# Tuning a minibinder against a WXG100 protein

The starting design was a 72-residue minibinder with no reliable predicted placement on its target, a WXG100 family type VII secretion target from Actinoallomurus. All structures and outcomes here were computed, not measured.

Target sequence: MAQQETAQNRAAMRVAAGHIDDSASQIRGQQTNLNSHKDAVLVGWKGDAASAFGAAFLAFDEDMKKVLSTLDKLHESLVHNEINYQKNEESQKEAVNNIHNFINGF

Starting binder: MESISNIVKWKAKEDLKEAIEILDNRSRRFVKGVKKLIDDDGDDPDPVKEFEKPLEKDIETMKKILKSAMKA

Predicted starting complex, target first:
């Protein structure tokens, strides 16, 4: 039971990590599309309105980078927790054995 | 013993919710700013109008991607 649930949890983390990485890749594609559209908008367009548009887009692009950074951190967390989950499983076995030995040693 | 998987799932959902909120709030501000530029300038900046439709499509796509990630 517990070992089966641990294996299912690692598999779920691996699937989620892959999905997050795929999502980040797709959002980077959308960011590239938006940058291309922004460049097209600015072709031949000059003046204060054009400068304000460029600045607003740059701020929005920075916000998209924050979304991507969150996805990258989530991917790292899921990968890191999969590794820690394996180590925790091993430590859990050792902890149970050590508790038994400690109690018997009293 | 508390499951690390449950803590990770909770944190992942909170981070994804935050990312969706950032995207939604900032896209609304950006679209609002674009519409103000069109109104204030008094010109008809066709390139900005051409940008609005792809912007809305791309934002909706990003929201769908993030919502799909939340279900994983």

Each trial made one or more swaps in the current lead, the best binder design up to that point.

## Trial 1: A69L

A69L improved predicted binding and became the current lead. The binder now had a defined position, with Leu69 on its second helix resting against the target's His19, Ile20 and Ser23. Leucine reaches farther than alanine, and its extra nonpolar surface probably helped anchor the helix.

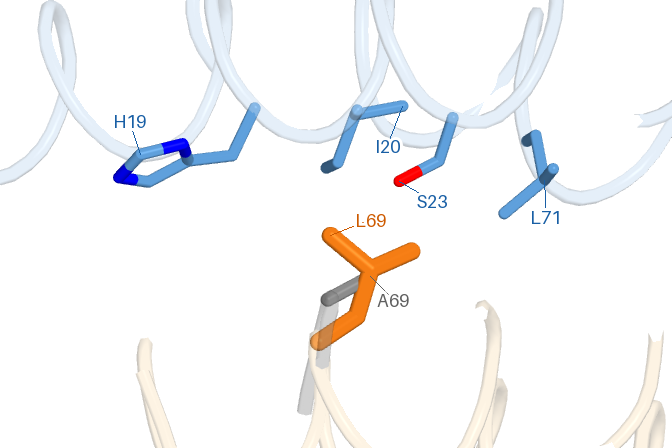
A69L, with the old side chain in gray, the new one in orange, and target His19, Ile20, Ser23 and Leu71 in blue. These views use one predicted model apiece and draw its polar contacts as dashes; a bond that most other predictions lack is treated as absent in the text.

## Trial 2: S5D/L16N

The S5D/L16N pair reduced predicted affinity. On the binder's first helix, Ser5 had hydrogen-bonded to target Asn9, and Leu16 had touched target Leu74. Afterward, the binder's placement was uncertain. Either the new charge or the loss of a hydrophobic side chain could have been responsible.

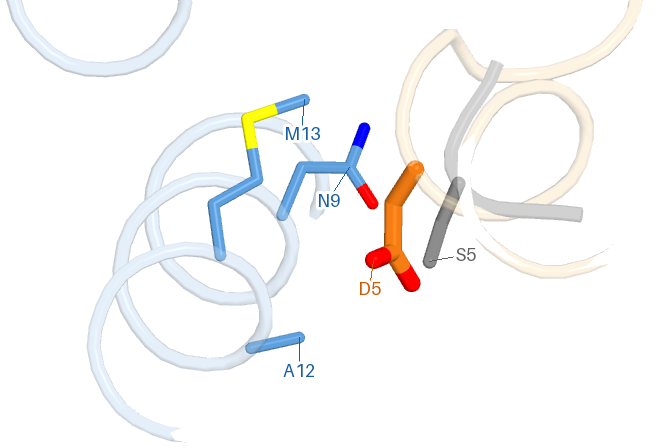
S5D, overlaid on the earlier pose, beside target Asn9, Ala12 and Met13.

## Trial 3: D15I/S27N

Compared with the current lead, D15I/S27N produced looser modelled binding. Binder Asp15 had lain against target Leu74, and binder Ser27 against target Phe60, but the variant had no dependable pose. Asparagine may have crowded the aromatic ring, though neither swap was tested alone.

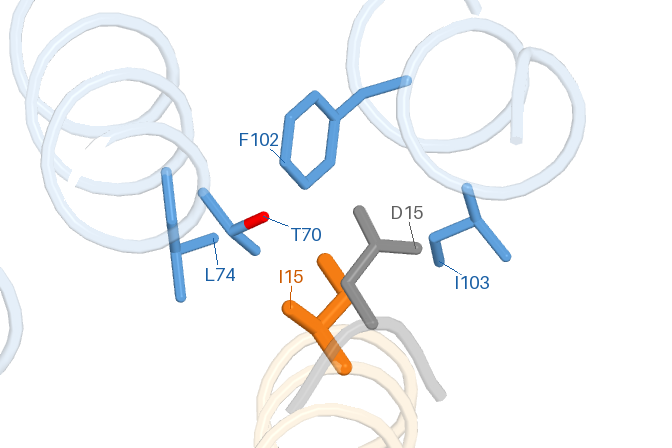
D15I near target Thr70, Leu74, Phe102 and Ile103.

## Trial 4: F30H

The computed verdict on F30H was a greatly impaired binder. Phe30, on the first helix, had nestled against the target's Ala56, Phe57 and Phe60. With histidine, the binder lost its defined position, suggesting that a smaller, polar ring suited this hydrophobic patch poorly.

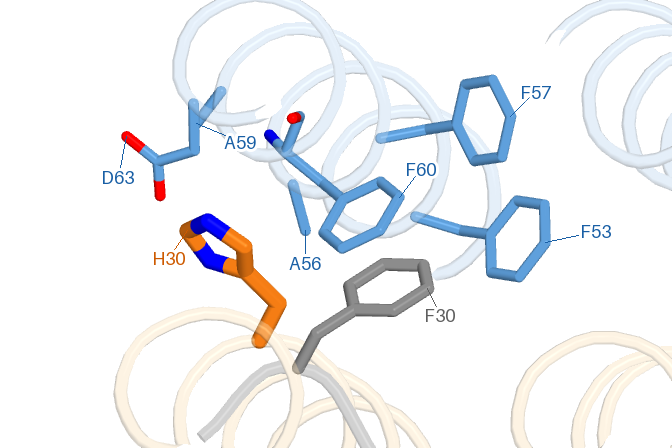
F30H among target Phe53, Ala56, Phe57 and Phe60.

## Trial 5: I22H

The bottom line on I22H was much poorer predicted binding. Ile22, also on the first helix, had leaned on target Asp63. Histidine can hydrogen-bond to aspartate, but no reliable arrangement emerged, perhaps because its ring lacked the necessary reach or angle.

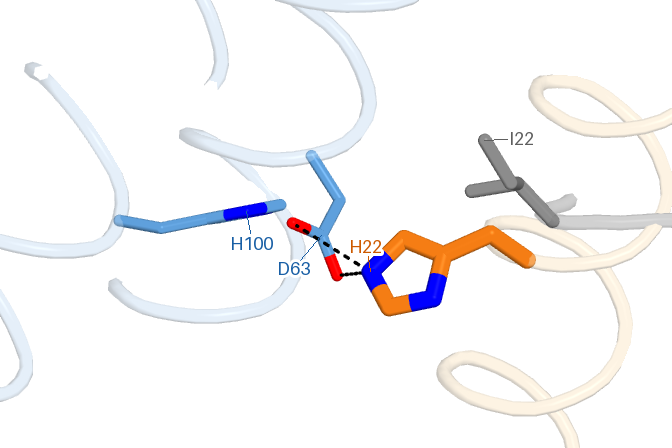
I22H with target Asp63 and His100.

## Trial 6: L23V

L23V weakened predicted binding. Binder Leu23 had met target Phe60, and the swap left the pose unresolved. Valine is shorter and less comfortable in a helix, so it may have cost both packing and helical stability.

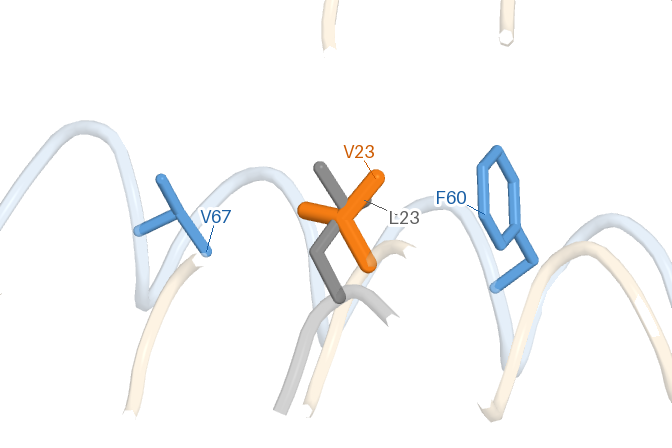
L23V beside target Phe60 and Val67.

## Trial 7: F30I/I65N

The F30I/I65N pair sharply reduced expected affinity. It removed the binder's aromatic ring from target Ala56, Phe57 and Phe60, and put a polar amide where second-helix Ile65 had met target Ser23, Gln26 and Ile27. Either loss might explain why the binder could no longer be placed reliably.

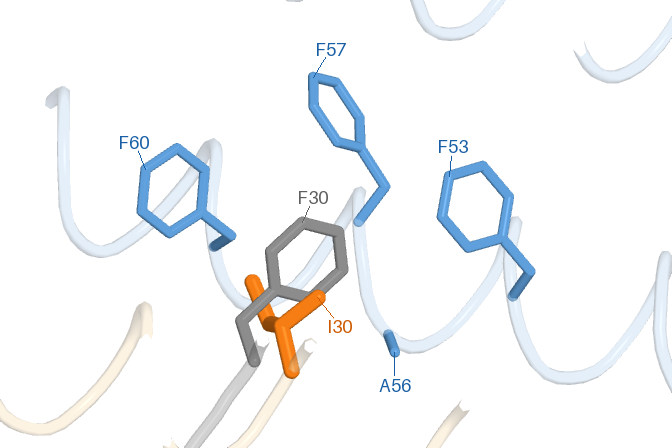
F30I facing target Phe53, Ala56, Phe57 and Phe60.

## Trial 8: D15V

Against the current lead, D15V gave looser predicted binding. Binder Asp15 had touched target Leu74, a seemingly good neighbor for valine, yet the pose became uncertain. Hydrophobicity alone was apparently not enough here.

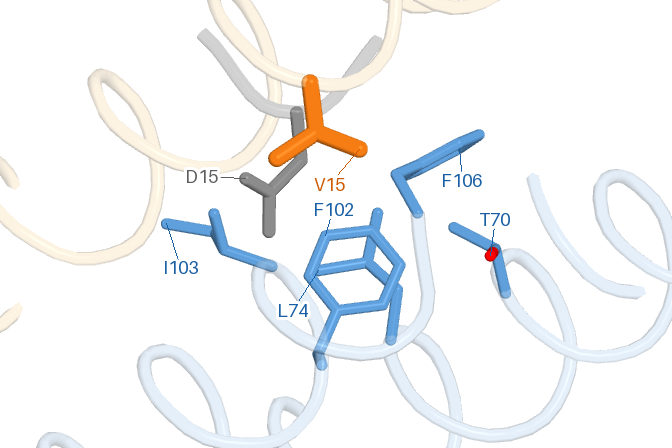
D15V near target Thr70, Leu74, Phe102, Ile103 and Phe106.

## Trial 9: A12V/L69F

For A12V/L69F, the modelled verdict was an impaired binder. Binder Ala12 had only grazed target Leu74, while Leu69 had fitted against target His19, Ile20 and Ser23. Both swaps added bulk, and crowding at either site could explain the lack of a settled pose.

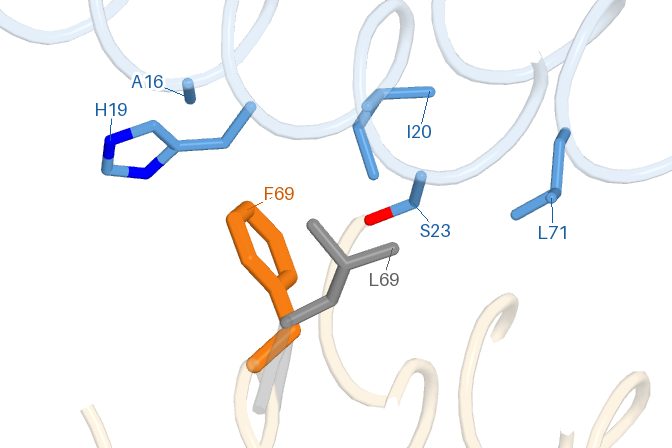
L69F beside target Ala16, His19, Ile20 and Ser23.

## Trial 10: A19Q

A19Q came down to poorer predicted binding. The binder's small Ala19 had sat against target Val67, whereas the variant had no clear placement. Glutamine's polar amide was probably a poor partner for that nonpolar surface. The current lead still carried only A69L.

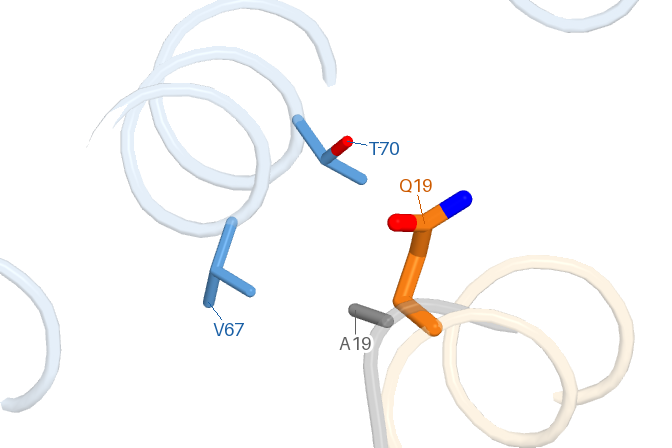
A19Q, overlaid on the earlier pose, near target Val67 and Thr70.

## Trial 11: I22Y/P54D

I22Y/P54D improved predicted binding, and both swaps were kept. Where binder Ile22 had simply touched target Asp63, Tyr22 packed against and hydrogen-bonded to target Asp63 and Lys66. Tyrosine's longer reach may have supplied what histidine could not.

On the second helix, Asp54 retained proline's contact with target His37 and added a hydrogen bond to it. Removing proline may also have steadied the helix, so either swap could have driven the gain.

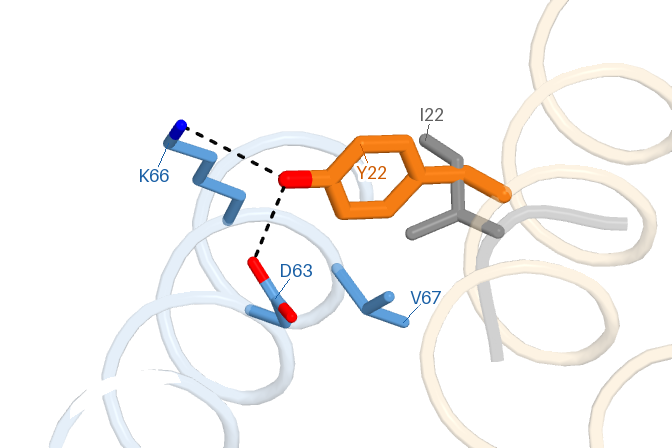
I22Y with target Asp63, Lys66 and Val67.

## Trial 12: V48L

The V48L swap greatly enhanced predicted affinity and joined the current lead. On the second helix, Val48 had reached only target Trp45, while Leu48 also met target Val41 and Phe53. The longer side chain probably filled this hydrophobic cluster more completely.

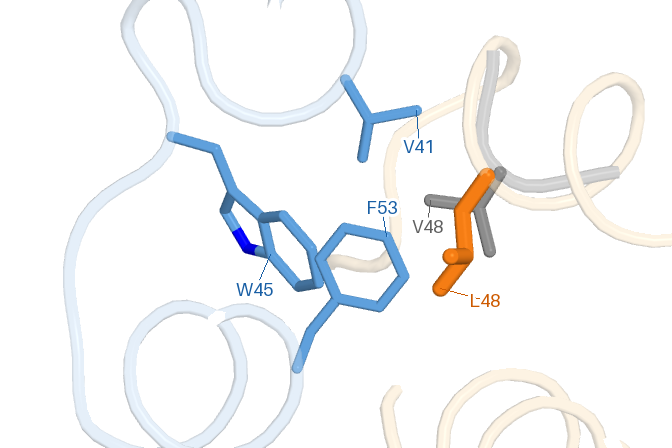
V48L among target Val41, Trp45 and Phe53.

## Trial 13: F30H

Compared with the updated lead, F30H produced far looser modelled binding. Binder residue 30 gave up target Ala56 and Phe57, kept Phe60, touched Ala59 and hydrogen-bonded to Asp63. The binder shifted too: its Pro45 left target Trp45, its Met62 left target Gln30, and its Leu55 traded target Leu34 for Phe60. The hydrogen bond apparently could not repay the disrupted packing.

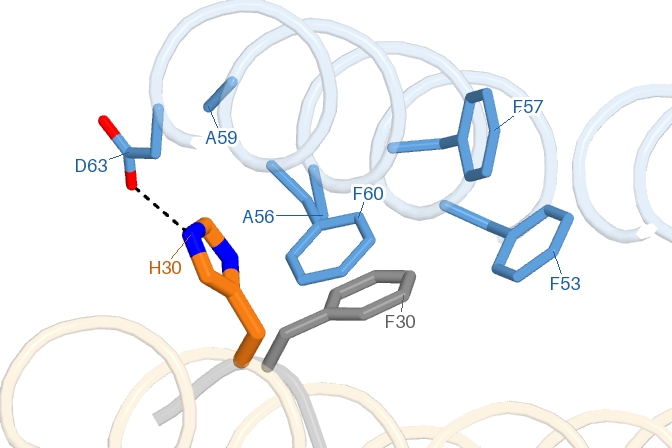
F30H with target Ala56, Phe57, Ala59, Phe60 and Asp63.

## Trial 14: S5A/D15L/A19M/A72L

The computed verdict on S5A/D15L/A19M/A72L was an improved binder, and all four swaps were carried forward. Binder Asp15 had only brushed target Thr70 and Leu74. Leu15 packed against both, along with Ile99, Phe102, Ile103 and Phe106 near the target's C-terminus. Binder Ala19 had skimmed target Val67 and Thr70, whereas Met19 engaged target Thr70, Leu71 and Phe106.

At the binder's ends, where Ser5 and Ala72 had lacked steady partners, Ala5 met target Asn9 and Tyr85, and Leu72 met target Ala16. Binder Ile4 also gained target Glu89 and Gln92, and Ile7 gained target Val96, although Pro45 lost target Trp45.

Leucine may have suited position 15 because, unlike valine and isoleucine, it branches away from the backbone. At position 19, methionine offered length without glutamine's polarity. Still, the lead had changed since those trials, and no single swap can take the credit.

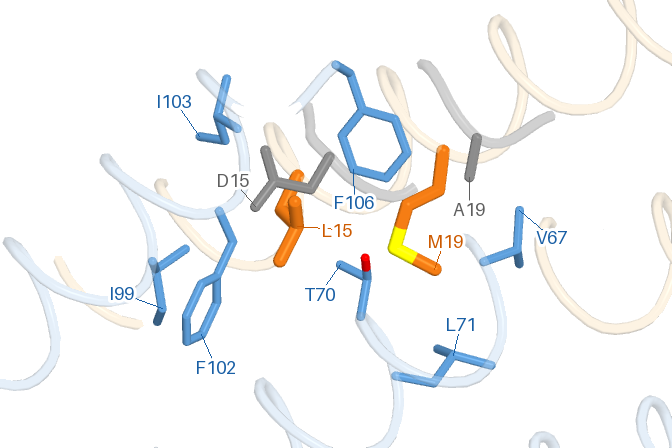
D15L/A19M beside target Thr70, Leu71, Ile99, Phe102, Ile103 and Phe106.

## Trial 15: F30H

The bottom line on F30H in this lead was poorer predicted binding. His30 again exchanged target Ala56 and Phe57 for Ala59 and a hydrogen bond to Asp63. Binder Leu23 and Ser27 lost target Phe60, and Val34 lost target Phe53. New contacts from binder Met19 to target Val67 and from binder Leu55 to target Phe60 seemingly did not compensate.

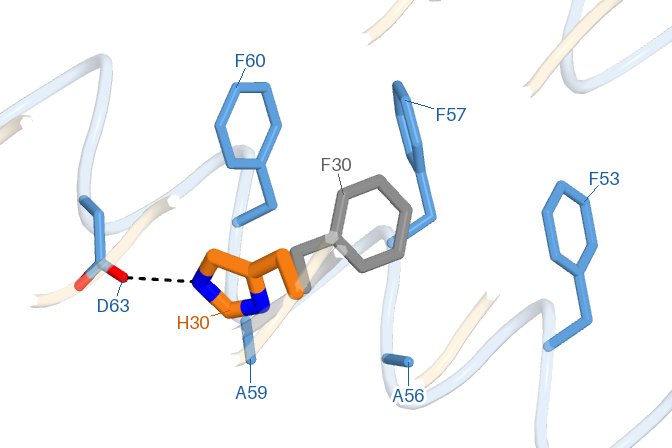
F30H near target Phe53, Ala56, Phe57, Ala59, Phe60 and Asp63.

## Trial 16: R26K

R26K had essentially no effect on predicted binding and was not kept. On the first helix, Lys26 stayed against target Asp63 but lacked arginine's salt bridge. Meanwhile, binder Leu16 picked up target Leu74, and Leu48 regained target Val41. Either the bridge contributed little or these contacts offset its loss.

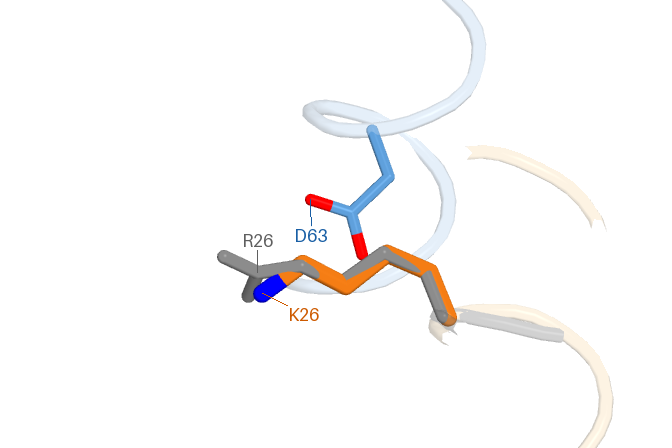
R26K beside target Asp63.

## Trial 17: D58A

The D58A swap was roughly neutral for predicted affinity, leaving the current lead unchanged. On the second helix, Ala58 kept aspartate's contact with target Leu34 but lost its hydrogen bond to target Gln30, while binder Leu55 gained target Phe60. That hydrogen bond appeared dispensable.

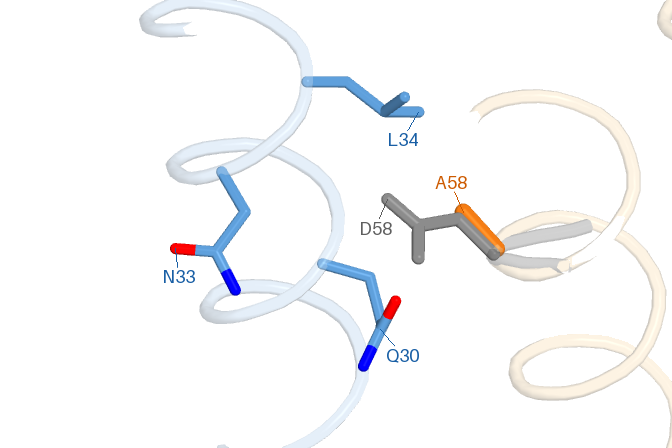
D58A near target Gln30, Asn33 and Leu34.

## The final design

The best design came from trial 14 and carried S5A/D15L/A19M/I22Y/V48L/P54D/A69L/A72L. It was predicted to bind far better than the start, with a confidently modelled interface running along both binder helices.

Final binder: MESIANIVKWKAKELLKEMIEYLDNRSRRFVKGVKKLIDDDGDDPDPLKEFEKDLEKDIETMKKILKSLMKL

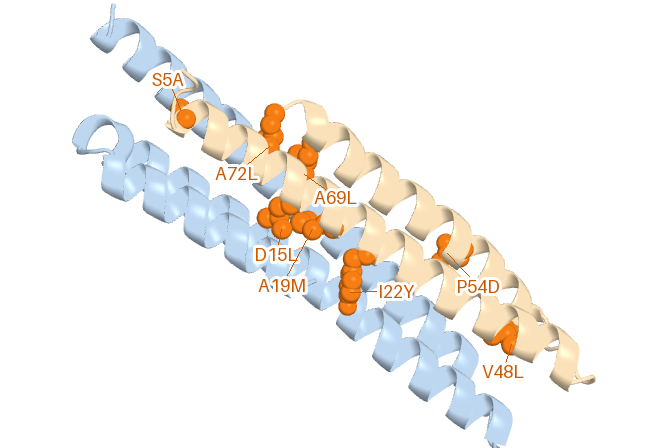
The final complex, with the target in pale blue, the binder in pale orange, and side chains that differ from the start as orange spheres.

## What this target wants from a binder

The predictions favored a long hydrophobic face. The clearest evidence was for binder Phe30 against target Ala56, Phe57 and Phe60, and for leucines at binder positions 23, 48 and 69, facing target Phe60, Trp45 and Ile20 respectively. Binder Leu15 and Met19, reaching the target's C-terminal region, were favored as a group with Ala5 and Leu72.

Among polar contacts, the predictions favored the pairing of binder Tyr22 and Asp54, hydrogen-bonded to target Asp63 and His37. The binder's Arg26 salt bridge and Asp58 hydrogen bond could each be given up at little predicted cost.

The predictions argued against histidine at binder position 22 or 30, valine at 15 or 23, and glutamine at 19. They favored nonpolar side chains with enough reach to fill the target's hydrophobic patches, and did not reward trading that packing for a hydrogen bond.